Worked edits to a nanobody that targets a DUF2173 domain-containing protein

The target is a DUF2173 domain-containing protein from Gammaproteobacteria.

Target sequence: MNEHILARVPGALAYFVFSAEGQRLSSVTTDAGRLDESTLDLLGHVCVANKAIANMEMRGWEGVSGIAGFYPVESFVFVGVNLSVVAGSSHAFVLDNEGADYETAQRVLSELEN

Starting nanobody, numbered sequentially along the chain: QVQLVESGGGLVQAGGSLRLSCAASGSDLTVLKAGWYRQAPGKERELVAAIALSGTTKYADSVKGRFTISRDNAKNTVYLQMNSLKPEDTAVYYCNFRILDLDDESGRPAEYWGKGTPVTVSS

Structure prediction before any mutation:
């Protein structure tokens, strides 16, 4: 199995694509013990839910503050104790916090979308 | 190896409808962006419609309101519903996919073109 997409991002353990409903569509992982297909499917649902909440909050912020710029939310990062997720609208990297390069992850996700 | 399988097309009377489809076959791949282009005899190939991974769409002005592009990410398939067809829509229609193959050495997406599907709209 060729895992070259993961090699583009320091710290990357997995890359996966998810549907608008959060279902895993495709993935590659170097850590099948923690980040198998079912775990990535659960994480896809989290990514969709979080983006929906973030968009709702930032639209509300614009309405109250009169300040634009946060909406729509293009991407987000969850930084956990040991693992992180860098997510776009339909795909994400899971990173090991030890050695993670969040900026490169975000840049690669944006590049793939273009 | 990625292969594109096209279907649909043919001859239709003006005012009629056709549905084109294009599916990418292969394991561990993602269609990042897909679209339909068309080329009439003696003209340059032009974009008809495109759809991003997110579902965001773009249409040529000449087809807005008549054509609808959609995708089924689970099947790596893109559809073009063509309604209210006009003789000016007569062309060969080509699907175009930008695909990330997770088995690819480069880790970078590549473009793939269909062989083309003839559509003839008679007046």
């Amino acid at each position: 199995m060729n895992e070259h997409i993961l090699a583009r991002v320091p710290g990357a353990l997995a890359y996966f694509v998810f549907s608008a409903e959060g279902q895993r569509l495709s993935s590659v992982t170097t850590d099948a013990g923690r980040l198998d297909e079912s775990t990535l499917d659960l994480l896809g649902h989290v990514c969709v839910a979080n983006k929906a909440i973030a968009n709702m909050e930032m639209r509300g912020w614009e309405g109250v503050s009169g300040i634009a710029g946060f909406y729509p939310v293009e991407s987000f990062v969850f930084v956990g104790v040991n693992l992180s997720v860098v997510a776009g609208s339909s795909h994400a990297f899971v990173l090991d916090n030890e050695g993670a390069d969040y900026e490169t992850a975000q840049r690669v996700l944006s590049e793939l979308e273009n | 190896q990625v292969q594109l399988v096209e279907s649909g097309g043919g001859l239709v009377q003006a005012g009629g409808s056709l549905r084109l489809s294009c599916a990418a076959s292969g394991s561990d791949l993602t269609v990042l962006k897909a679209g339909w282009y068309r080329q009439a005899p003696g003209k340059e190939r032009e974009l008809v419609a495109a759809i991003a991974l997110s579902g965001t769409t773009k249409y040529a002005d000449s087809v807005k309101g008549r054509f609808t592009i959609s995708r089924d990410n689970a099947k790596n398939t893109v559809y073009l519903q063509m309604n209210s067809l006009k003789p000016e829509d007569t062309a060969v229609y080509y699907c175009n996919f930008r695909i990330l193959d997770l088995d690819d050495e480069s880790g970078r997406p590549a473009e793939y073109w269909g062989k083309g599907t003839p559509v003839t709209v008679s007046s």

Every structure here, and every gain, loss or tie in binding, is a computed estimate and not a laboratory measurement.

Q: Leu100 sits in CDR3 of the binder, where it packs against the target's Tyr15 and Leu112. The first candidate makes one edit, Leu100 to Pro. What does it do to the binder's predicted affinity for the target?

A: Lowers it, by a large margin, so the starting design remains the current lead. The model no longer settles on a trustworthy placement, and no new contacts can be read. A likely reason is that proline is smaller than leucine and stiffens the loop, leaving less greasy surface for Tyr15 and Leu112.

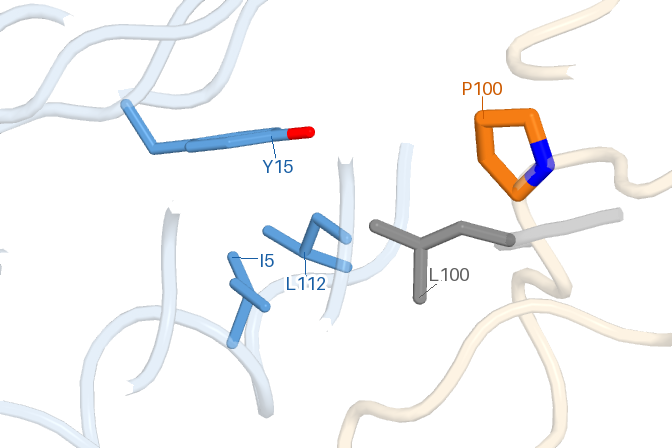
Close-up of Leu100 to Pro near the target's Ile5, Tyr15 and Leu112, with the old side chain in gray, the new one in orange and the target's residues in blue. Throughout, dashed lines are the polar contacts of just the one model drawn; the text follows the consensus of the predictions, so the two can differ.

Q: The next candidate carries two edits, Asp28 to Tyr in CDR1 and Asp103 to Pro in CDR3. Asp28 only grazes the target's Met1, while the backbone of Asp103 hydrogen-bonds to the target's Asn2. Would you expect the pair to loosen this binder's predicted hold on the target?

A: Yes, it loosens greatly, and the lead is unchanged. Again the modelled pose is too uncertain to show what either new residue touches. Proline's rigid ring may disturb the CDR3 loop, but the two edits arrive together, so neither can be singled out.

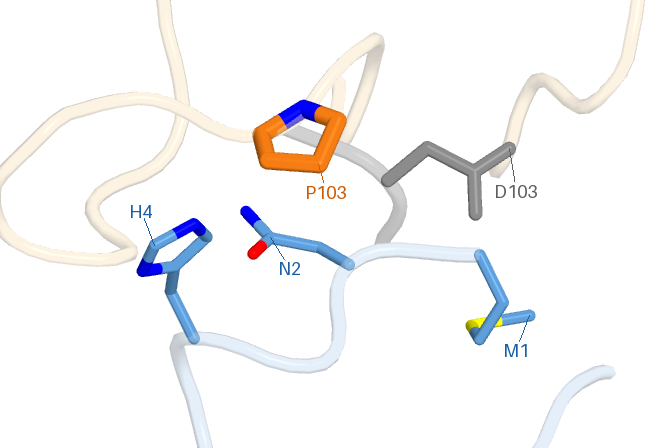
Close-up of Asp103 to Pro near the target's Met1, Asn2 and His4.

Q: Leu53 in CDR2 packs on the target's Val17 and Ser90, and Gly107 in CDR3 offers its backbone for a hydrogen bond to the target's Arg8. A candidate changes both: Leu53 to Trp and Gly107 to Phe. Which direction does predicted binding move?

A: Downward, and far. The current lead stays as it was. No dependable contacts can be given for Trp53 or Phe107. Both edits put a large aromatic ring where something smaller had fitted, so crowding is a reasonable guess, though the blame cannot be divided between them.

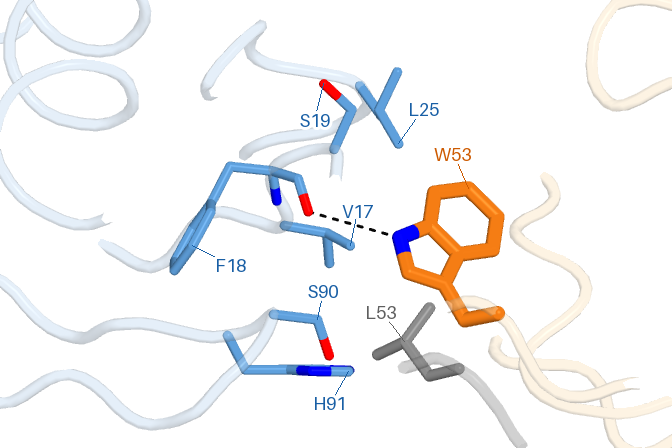
Close-up of Leu53 to Trp near the target's Val17, Phe18, Ser19, Leu25, Ser90 and His91.

Q: Now Leu32 in CDR1, which packs on the target's Leu112, becomes Met, and Gly107, with its backbone hydrogen bond to the target's Arg8, becomes Gln. What do Leu32 to Met and Gly107 to Gln do to the binder's predicted affinity?

A: They lower it, plainly though not as drastically as the earlier candidates, and the lead is kept. The model gives no firm placement to read contacts from. Glycine has no side chain, so glutamine adds bulk close to Arg8; that may matter, but the methionine edit could equally be responsible.

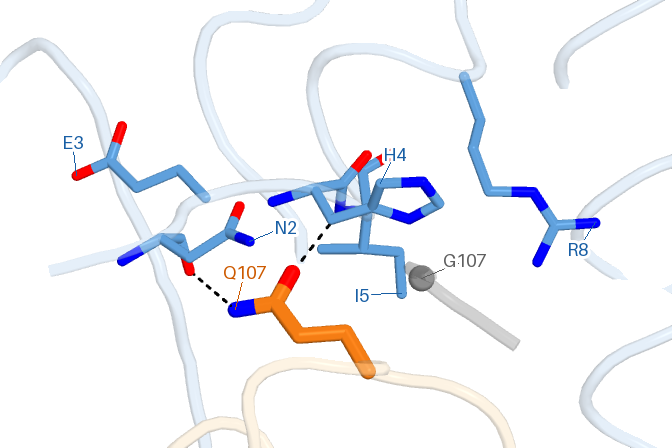
Close-up of Gly107 to Gln near the target's Asn2, Glu3, His4, Ile5 and Arg8.

Q: Ser54 in CDR2 lightly touches the target's Ser89 and Ser90. Arg108 in CDR3 packs on the target's Arg8, a residue of the same charge, and forms a salt bridge with the target's Glu111. The candidate makes two edits, Ser54 to Asp and Arg108 to His. Would you expect them to loosen the predicted hold on the target?

A: No, they tighten it, by a clear step. Both edits are carried forward in a new current lead. His108 now hydrogen-bonds to Arg8 and still packs on it, while Asp54 has only a light contact with Ser90. Easing the repulsion between two arginines may outweigh the lost salt bridge, although the share owed to Asp54 is unknown.

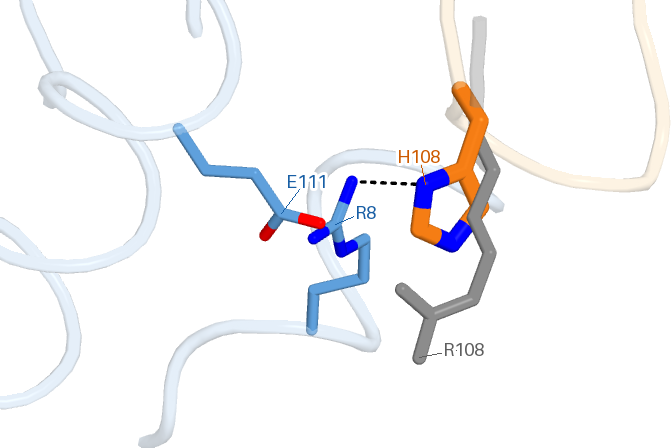
Close-up of Arg108 to His near the target's Arg8 and Glu111.

Q: Starting from that lead, one candidate edits the same two positions again: Asp54 to Ser, which restores the original residue, and His108 to Ile. Asp54 lightly touches the target's Ser90; His108 packs on and hydrogen-bonds to the target's Arg8. Which direction does predicted binding move?

A: Downward, by a plain amount, so Asp54 and His108 stay in the lead. Ile108 has no lasting contact with the target. Ser54 makes slight contacts with Ser89, Ser90 and Glu113, and the backbone of Leu53 gains a hydrogen bond to Ser90. Isoleucine's nonpolar side chain cannot replace histidine's hydrogen bond, which is one likely part of the loss.

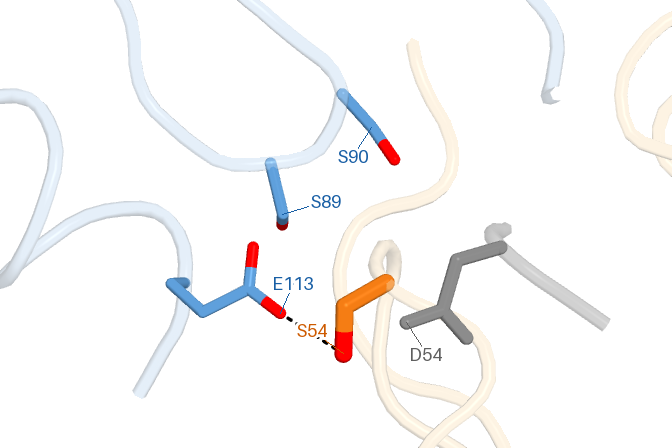
Close-up of Asp54 to Ser near the target's Ser89, Ser90 and Glu113.

Q: Further along CDR3, Glu105 packs on the target's His4 and hydrogen-bonds to it through its backbone, and Ser106 lightly touches the target's Arg8. What do the edits Glu105 to Leu and Ser106 to Pro do to the predicted affinity?

A: They lower it, again plainly, and the lead does not change. Leu105 still packs on His4, but the backbone hydrogen bond is gone, and Pro106 now lies loosely by His4 instead of Arg8. The stiff proline may have shifted the backbone enough to break that bond, though the pair cannot be separated.

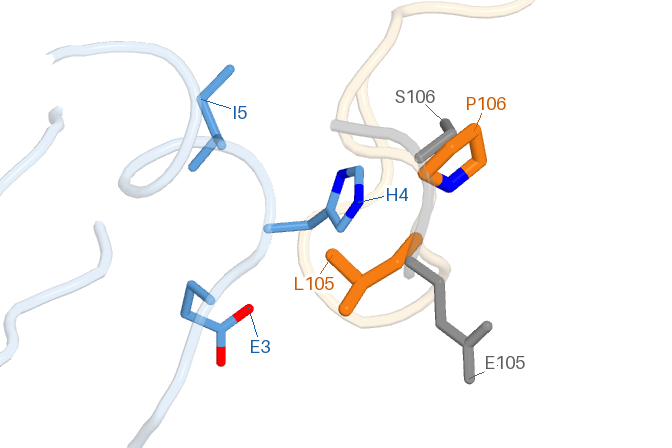
Close-up of Glu105 to Leu and Ser106 to Pro near the target's Glu3, His4 and Ile5.

Q: Leu102 in CDR3 packs on the target's Tyr15, Ser26 and Ser27, and next to it the backbone of Asp103 hydrogen-bonds to the target's Asn2. The candidate edits are Leu102 to Arg and Asp103 to Asn. Would you expect them to loosen the predicted hold on the target?

A: No, the hold is essentially unchanged, and with no gain to keep, the current lead stands. The binder does shift in its modelled pose. Arg102 lightly touches Leu25, Ser26 and Glu37, and Asn103 has no lasting contact. Leu32 now packs on Val17 and His91, while Gly107 loses its bond to Arg8. New contacts may be paying for lost ones.

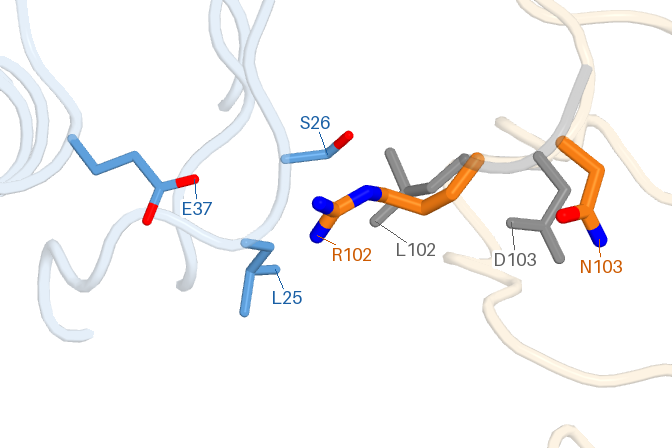
Close-up of Leu102 to Arg and Asp103 to Asn near the target's Leu25, Ser26 and Glu37, with the old binder laid onto the new pose.

Q: Back to Leu100, packed on the target's Tyr15 and Leu112. This time the single edit is Leu100 to Tyr. Which direction does predicted binding move?

A: Downward, and by a lot; the lead keeps Leu100. The model finds no placement firm enough to show Tyr100's contacts. Tyrosine is larger than leucine and carries a polar hydroxyl, so it probably suits a snug, greasy spot poorly.

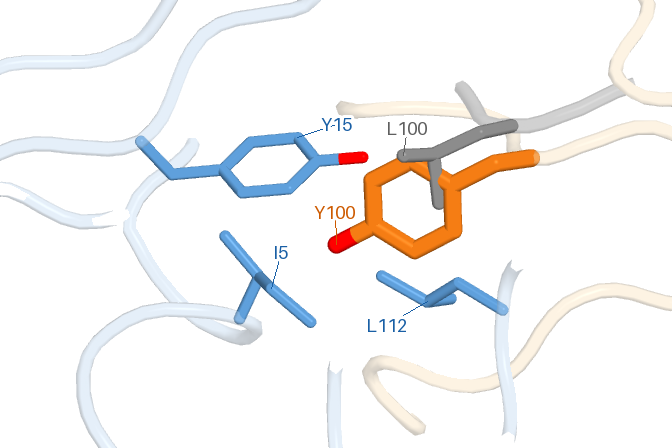
Close-up of Leu100 to Tyr near the target's Ile5, Tyr15 and Leu112.

Q: In the current lead, Leu32 in CDR1 makes only a slight contact with the target's Leu112. A candidate makes the single edit Leu32 to Asn. What does it do to the predicted affinity?

A: Raises it, by a large margin, and Asn32 joins the current lead. Its side chain hydrogen-bonds to the target's His91 and to the backbone of Leu112, and it packs on Glu113. Elsewhere, Asp54 gains a salt bridge with the target's Lys51 and Pro109 packs on Asn114, while Leu100 gives up Tyr15. The likely reason is polarity: asparagine can hydrogen-bond where leucine cannot.

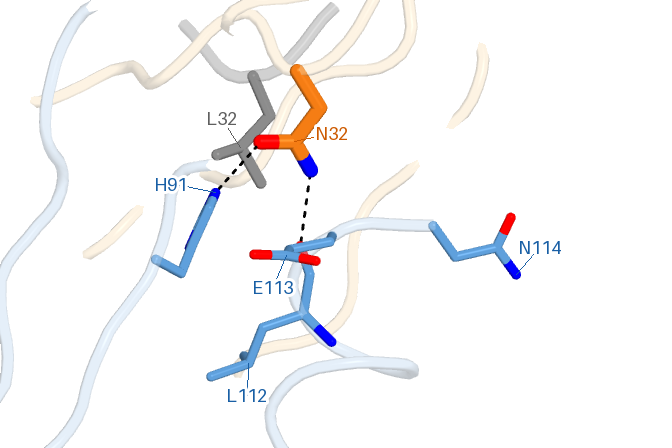
Close-up of Leu32 to Asn near the target's His91, Leu112, Glu113 and Asn114.

Q: With Asn32 in place, Leu100 packs on the target's Leu112 alone. Would you expect the single edit Leu100 to Trp to loosen the predicted hold on the target?

A: Yes, it loosens severely, and the lead is unchanged. No contacts for Trp100 can be trusted. Tryptophan is much bulkier than leucine, so it may simply not fit.

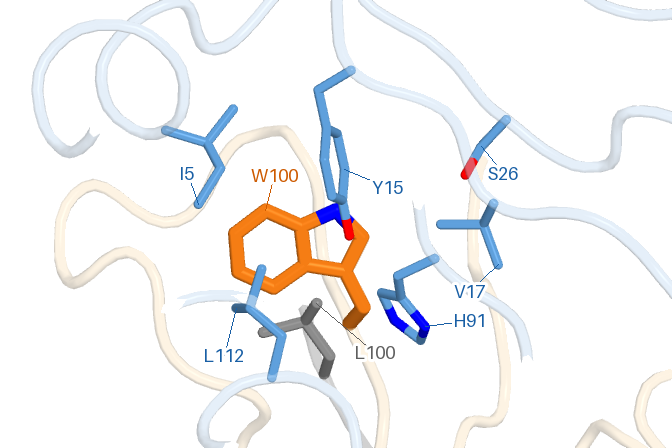
Close-up of Leu100 to Trp near the target's Ile5, Tyr15, Val17, Ser26, His91 and Leu112.

Q: Asn32 hydrogen-bonds to the target's His91 and to the backbone of Leu112, and packs on Glu113. His108 now has only a light contact with the target's Arg8. Which direction does predicted binding move with Asn32 to Leu, a reversal, and His108 to Ile?

A: Downward, by a large amount, so Asn32 and His108 remain in the lead. Leu32 packs on Leu112 but makes neither hydrogen bond, and Asp54's salt bridge with Lys51 disappears too. Arg98 gains hydrogen bonds to the backbones of Glu111 and Leu112, evidently not enough to compensate. Losing asparagine's polar contacts is the likelier cause, since Ile108 touches Arg8 as lightly as His108 did.

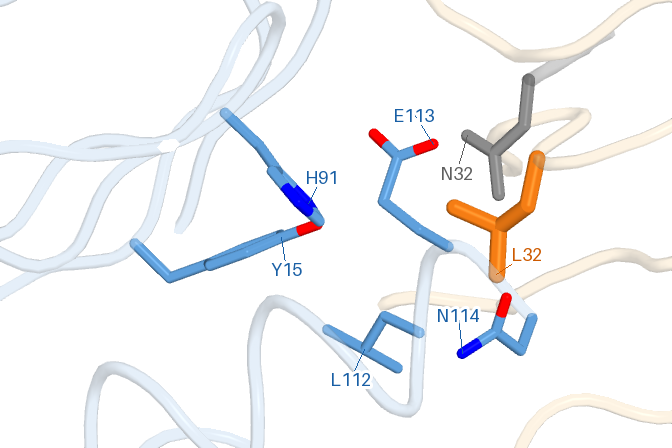
Close-up of Asn32 to Leu near the target's Tyr15, His91, Leu112, Glu113 and Asn114.

Q: Two greasy residues are exchanged for other greasy ones: Leu53 to Phe in CDR2, where leucine packs on the target's Leu25 and Ser90, and Leu100 to Ile in CDR3, where leucine packs on the target's Leu112. What do these edits do to the predicted affinity?

A: They lower it greatly, and both leucines stay in the lead. Yet Phe53 packs on Val17, Leu25 and Ser90, and Ile100 still packs on Leu112. The visible losses are nearby: Asn32's hydrogen bond to His91 and Asp54's salt bridge with Lys51. Phenylalanine's extra bulk may push CDR2 out of place, but the isoleucine edit is not ruled out.

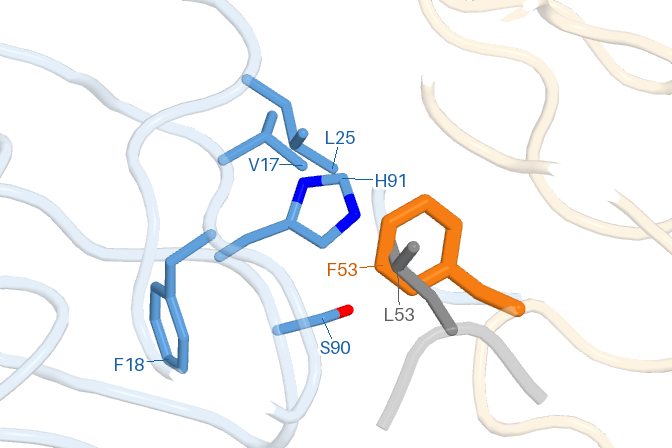
Close-up of Leu53 to Phe near the target's Val17, Phe18, Leu25, Ser90 and His91.

Q: Leu53, packed on the target's Leu25 and Ser90, is now changed to Pro, and Asp103, which lightly touches the target's Met1 and Asn2, to Glu. Would you expect Leu53 to Pro with Asp103 to Glu to loosen the predicted hold?

A: Yes, it loosens by a wide margin, leaving the lead as it was. Pro53 packs on Val17, Ser90 and His91 but misses Leu25, and Glu103 only brushes Asn2. Asn32 no longer packs on Glu113. Proline's stiffness may disturb CDR2, though the two edits are not tested apart.

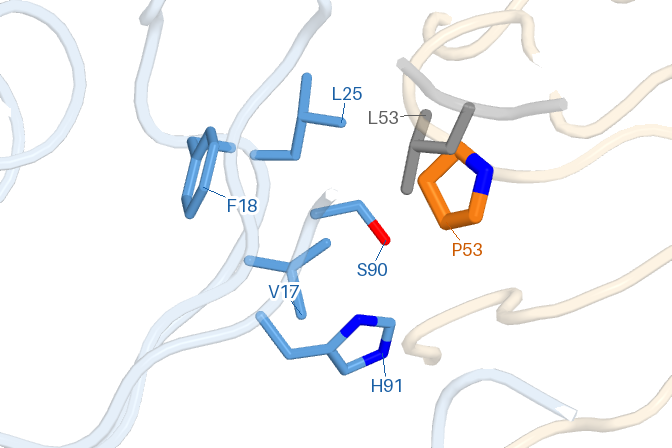
Close-up of Leu53 to Pro near the target's Val17, Phe18, Leu25, Ser90 and His91.

Q: Asn32 to Leu returns, this time alongside Glu111 to Asp in the binder's own CDR3. Asn32 has its hydrogen bonds to the target's His91 and the backbone of Leu112, plus packing on Glu113; the binder's Glu111 has no lasting contact with the target. Which direction does predicted binding move?

A: Downward, again by a large amount, and the lead keeps Asn32. Leu32 packs only on Leu112, and Asp54's salt bridge with Lys51 is lost once more. Asp111 touches nothing steadily, just as Glu111 did, so the missing polar contacts of Asn32 are the more likely explanation.

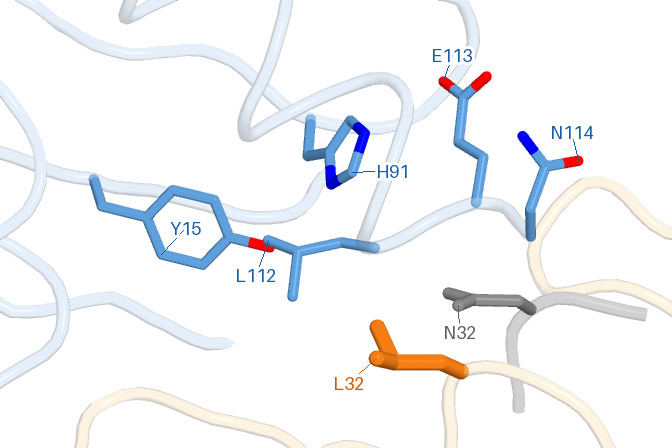
Close-up of Asn32 to Leu near the target's Tyr15, His91, Leu112, Glu113 and Asn114.

Q: Ala52 in CDR2 makes no lasting contact with the target. What does the single edit Ala52 to Lys do to the predicted affinity?

A: Lowers it, and heavily; Ala52 stays. Lys52 only skims Glu113 and Asn114, even though its charge is opposite to that of Glu113. Meanwhile Asn73 stops packing on Leu25 and Pro109 on Asn114. A long side chain may be crowding its surroundings, but the contacts do not fully account for so large a drop.

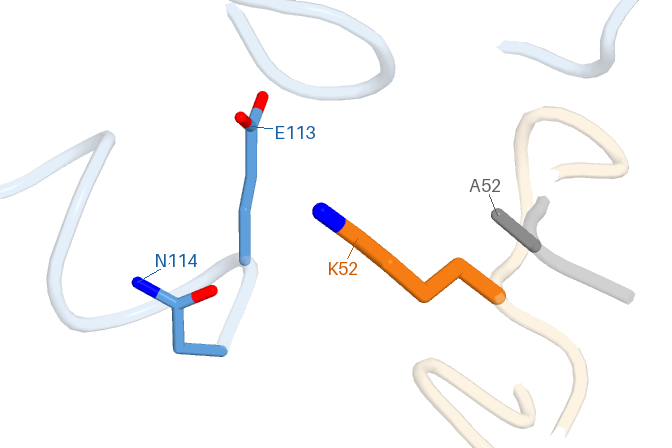
Close-up of Ala52 to Lys near the target's Glu113 and Asn114.

Q: Thr30 in CDR1 packs on the target's Val17, and Lys58 in CDR2 has no lasting contact with the target. The edits are Thr30 to Val and Lys58 to Glu. Would you expect them to loosen the predicted hold on the target?

A: No, they tighten it, by a clear step, and both enter the current lead. Val30 still packs on Val17, Glu58 still touches nothing steadily, and Leu53 gains a backbone-to-backbone hydrogen bond with Ala20. Valine is less polar than threonine and so a natural partner for Val17, but the contacts leave the role of Glu58 open.

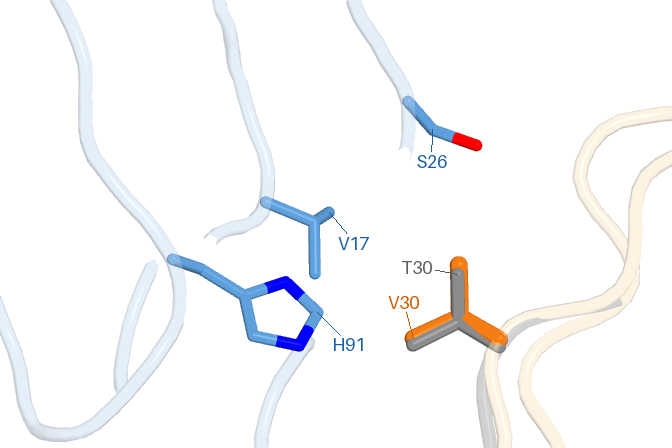
Close-up of Thr30 to Val near the target's Val17, Ser26 and His91.

Q: Leu53 now packs on the target's Leu25 and Ser90 and shares that backbone hydrogen bond with Ala20. Which direction does predicted binding move with the single edit Leu53 to Arg?

A: Downward, and steeply, so Leu53 is retained. The modelled placement is too unsure to report contacts for Arg53. Arginine is long and charged, a poor match for a greasy neighbor such as Leu25.

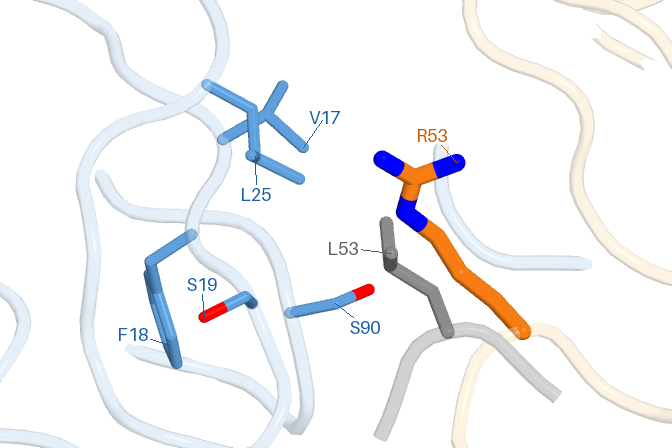
Close-up of Leu53 to Arg near the target's Val17, Phe18, Ser19, Leu25 and Ser90.

Q: Asp54 forms a salt bridge with the target's Lys51 and packs on Ser89. Leu102 packs on the target's Met1 and shares a backbone-to-backbone hydrogen bond with Asn2. What do the edits Asp54 to Glu and Leu102 to Asp do to the predicted affinity?

A: They lower it by a large margin, and the lead stands. The pose shifts. Glu54 keeps Ser89 but not the salt bridge, despite having the same charge as aspartate. Asp102 still packs on Met1, and its side chain hydrogen-bonds to the backbones of Met1 and Asn2. Asn32 and Leu53 both lose contacts, so the likely cause is a disturbed interface, with neither edit isolated.

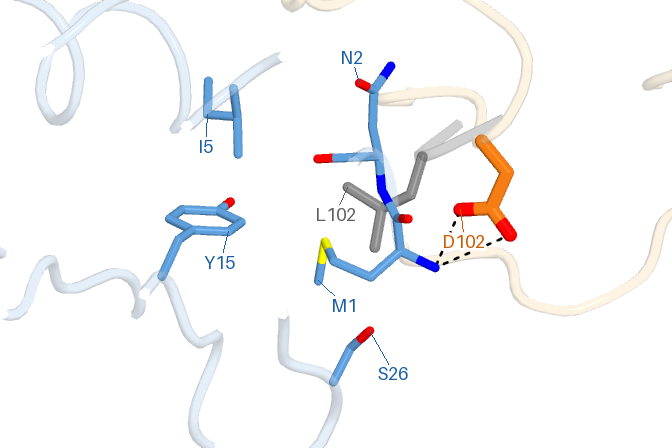
Close-up of Leu102 to Asp near the target's Met1, Asn2, Ile5, Tyr15 and Ser26.

The best design overall is therefore the lead with Val30, Asn32, Asp54, Glu58 and His108, predicted to bind far better than the starting nanobody.

Final sequence: QVQLVESGGGLVQAGGSLRLSCAASGSDLVVNKAGWYRQAPGKERELVAAIALDGTTEYADSVKGRFTISRDNAKNTVYLQMNSLKPEDTAVYYCNFRILDLDDESGHPAEYWGKGTPVTVSS

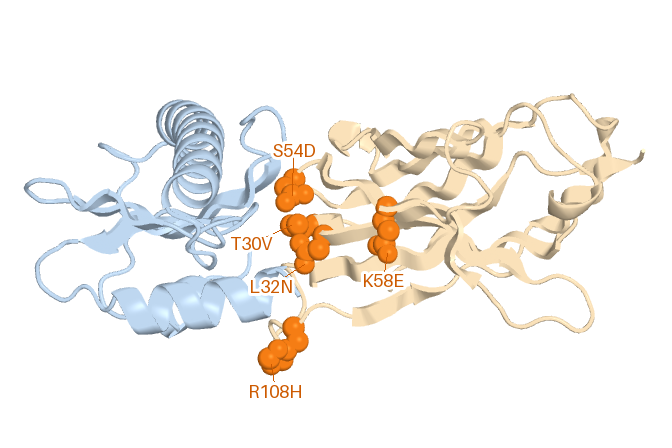
The whole final complex, with the target in pale blue, the binder in pale orange and the side chains that differ from the start as orange spheres.

What does this target want from a binder? The predictions most clearly favor a small polar side chain at position 32, where asparagine reaches the target's His91, the backbone of Leu112 and Glu113. Changing leucine to asparagine there brings a large gain by itself, and both candidates that reverse it fall far back, though each carries a second edit.

They also favor leucine at positions 53 and 100, facing the target's Leu25 and Ser90 in one case and Leu112 in the other. At 100, proline, tyrosine and tryptophan each fail alone; isoleucine was tried only beside another edit. At 53, arginine fails alone, while tryptophan, phenylalanine and proline fail in company.

Support is more tentative elsewhere. Aspartate at 54 can pair with the target's Lys51, histidine at 108 avoids setting arginine against the target's Arg8, and valine at 30 suits Val17, but each arrived with a partner edit. Gly107 hydrogen-bonds to Arg8 through its backbone, and both candidates that replace it do worse, again in company. Positions 102 and 103 tolerate one polar pair, arginine with asparagine, without gain.

What the predictions advise against is bulk or proline at 100, charge at 53 and lysine at 52. They also suggest that a new contact is no guarantee of a better binder: several candidates gain contacts and still fall behind.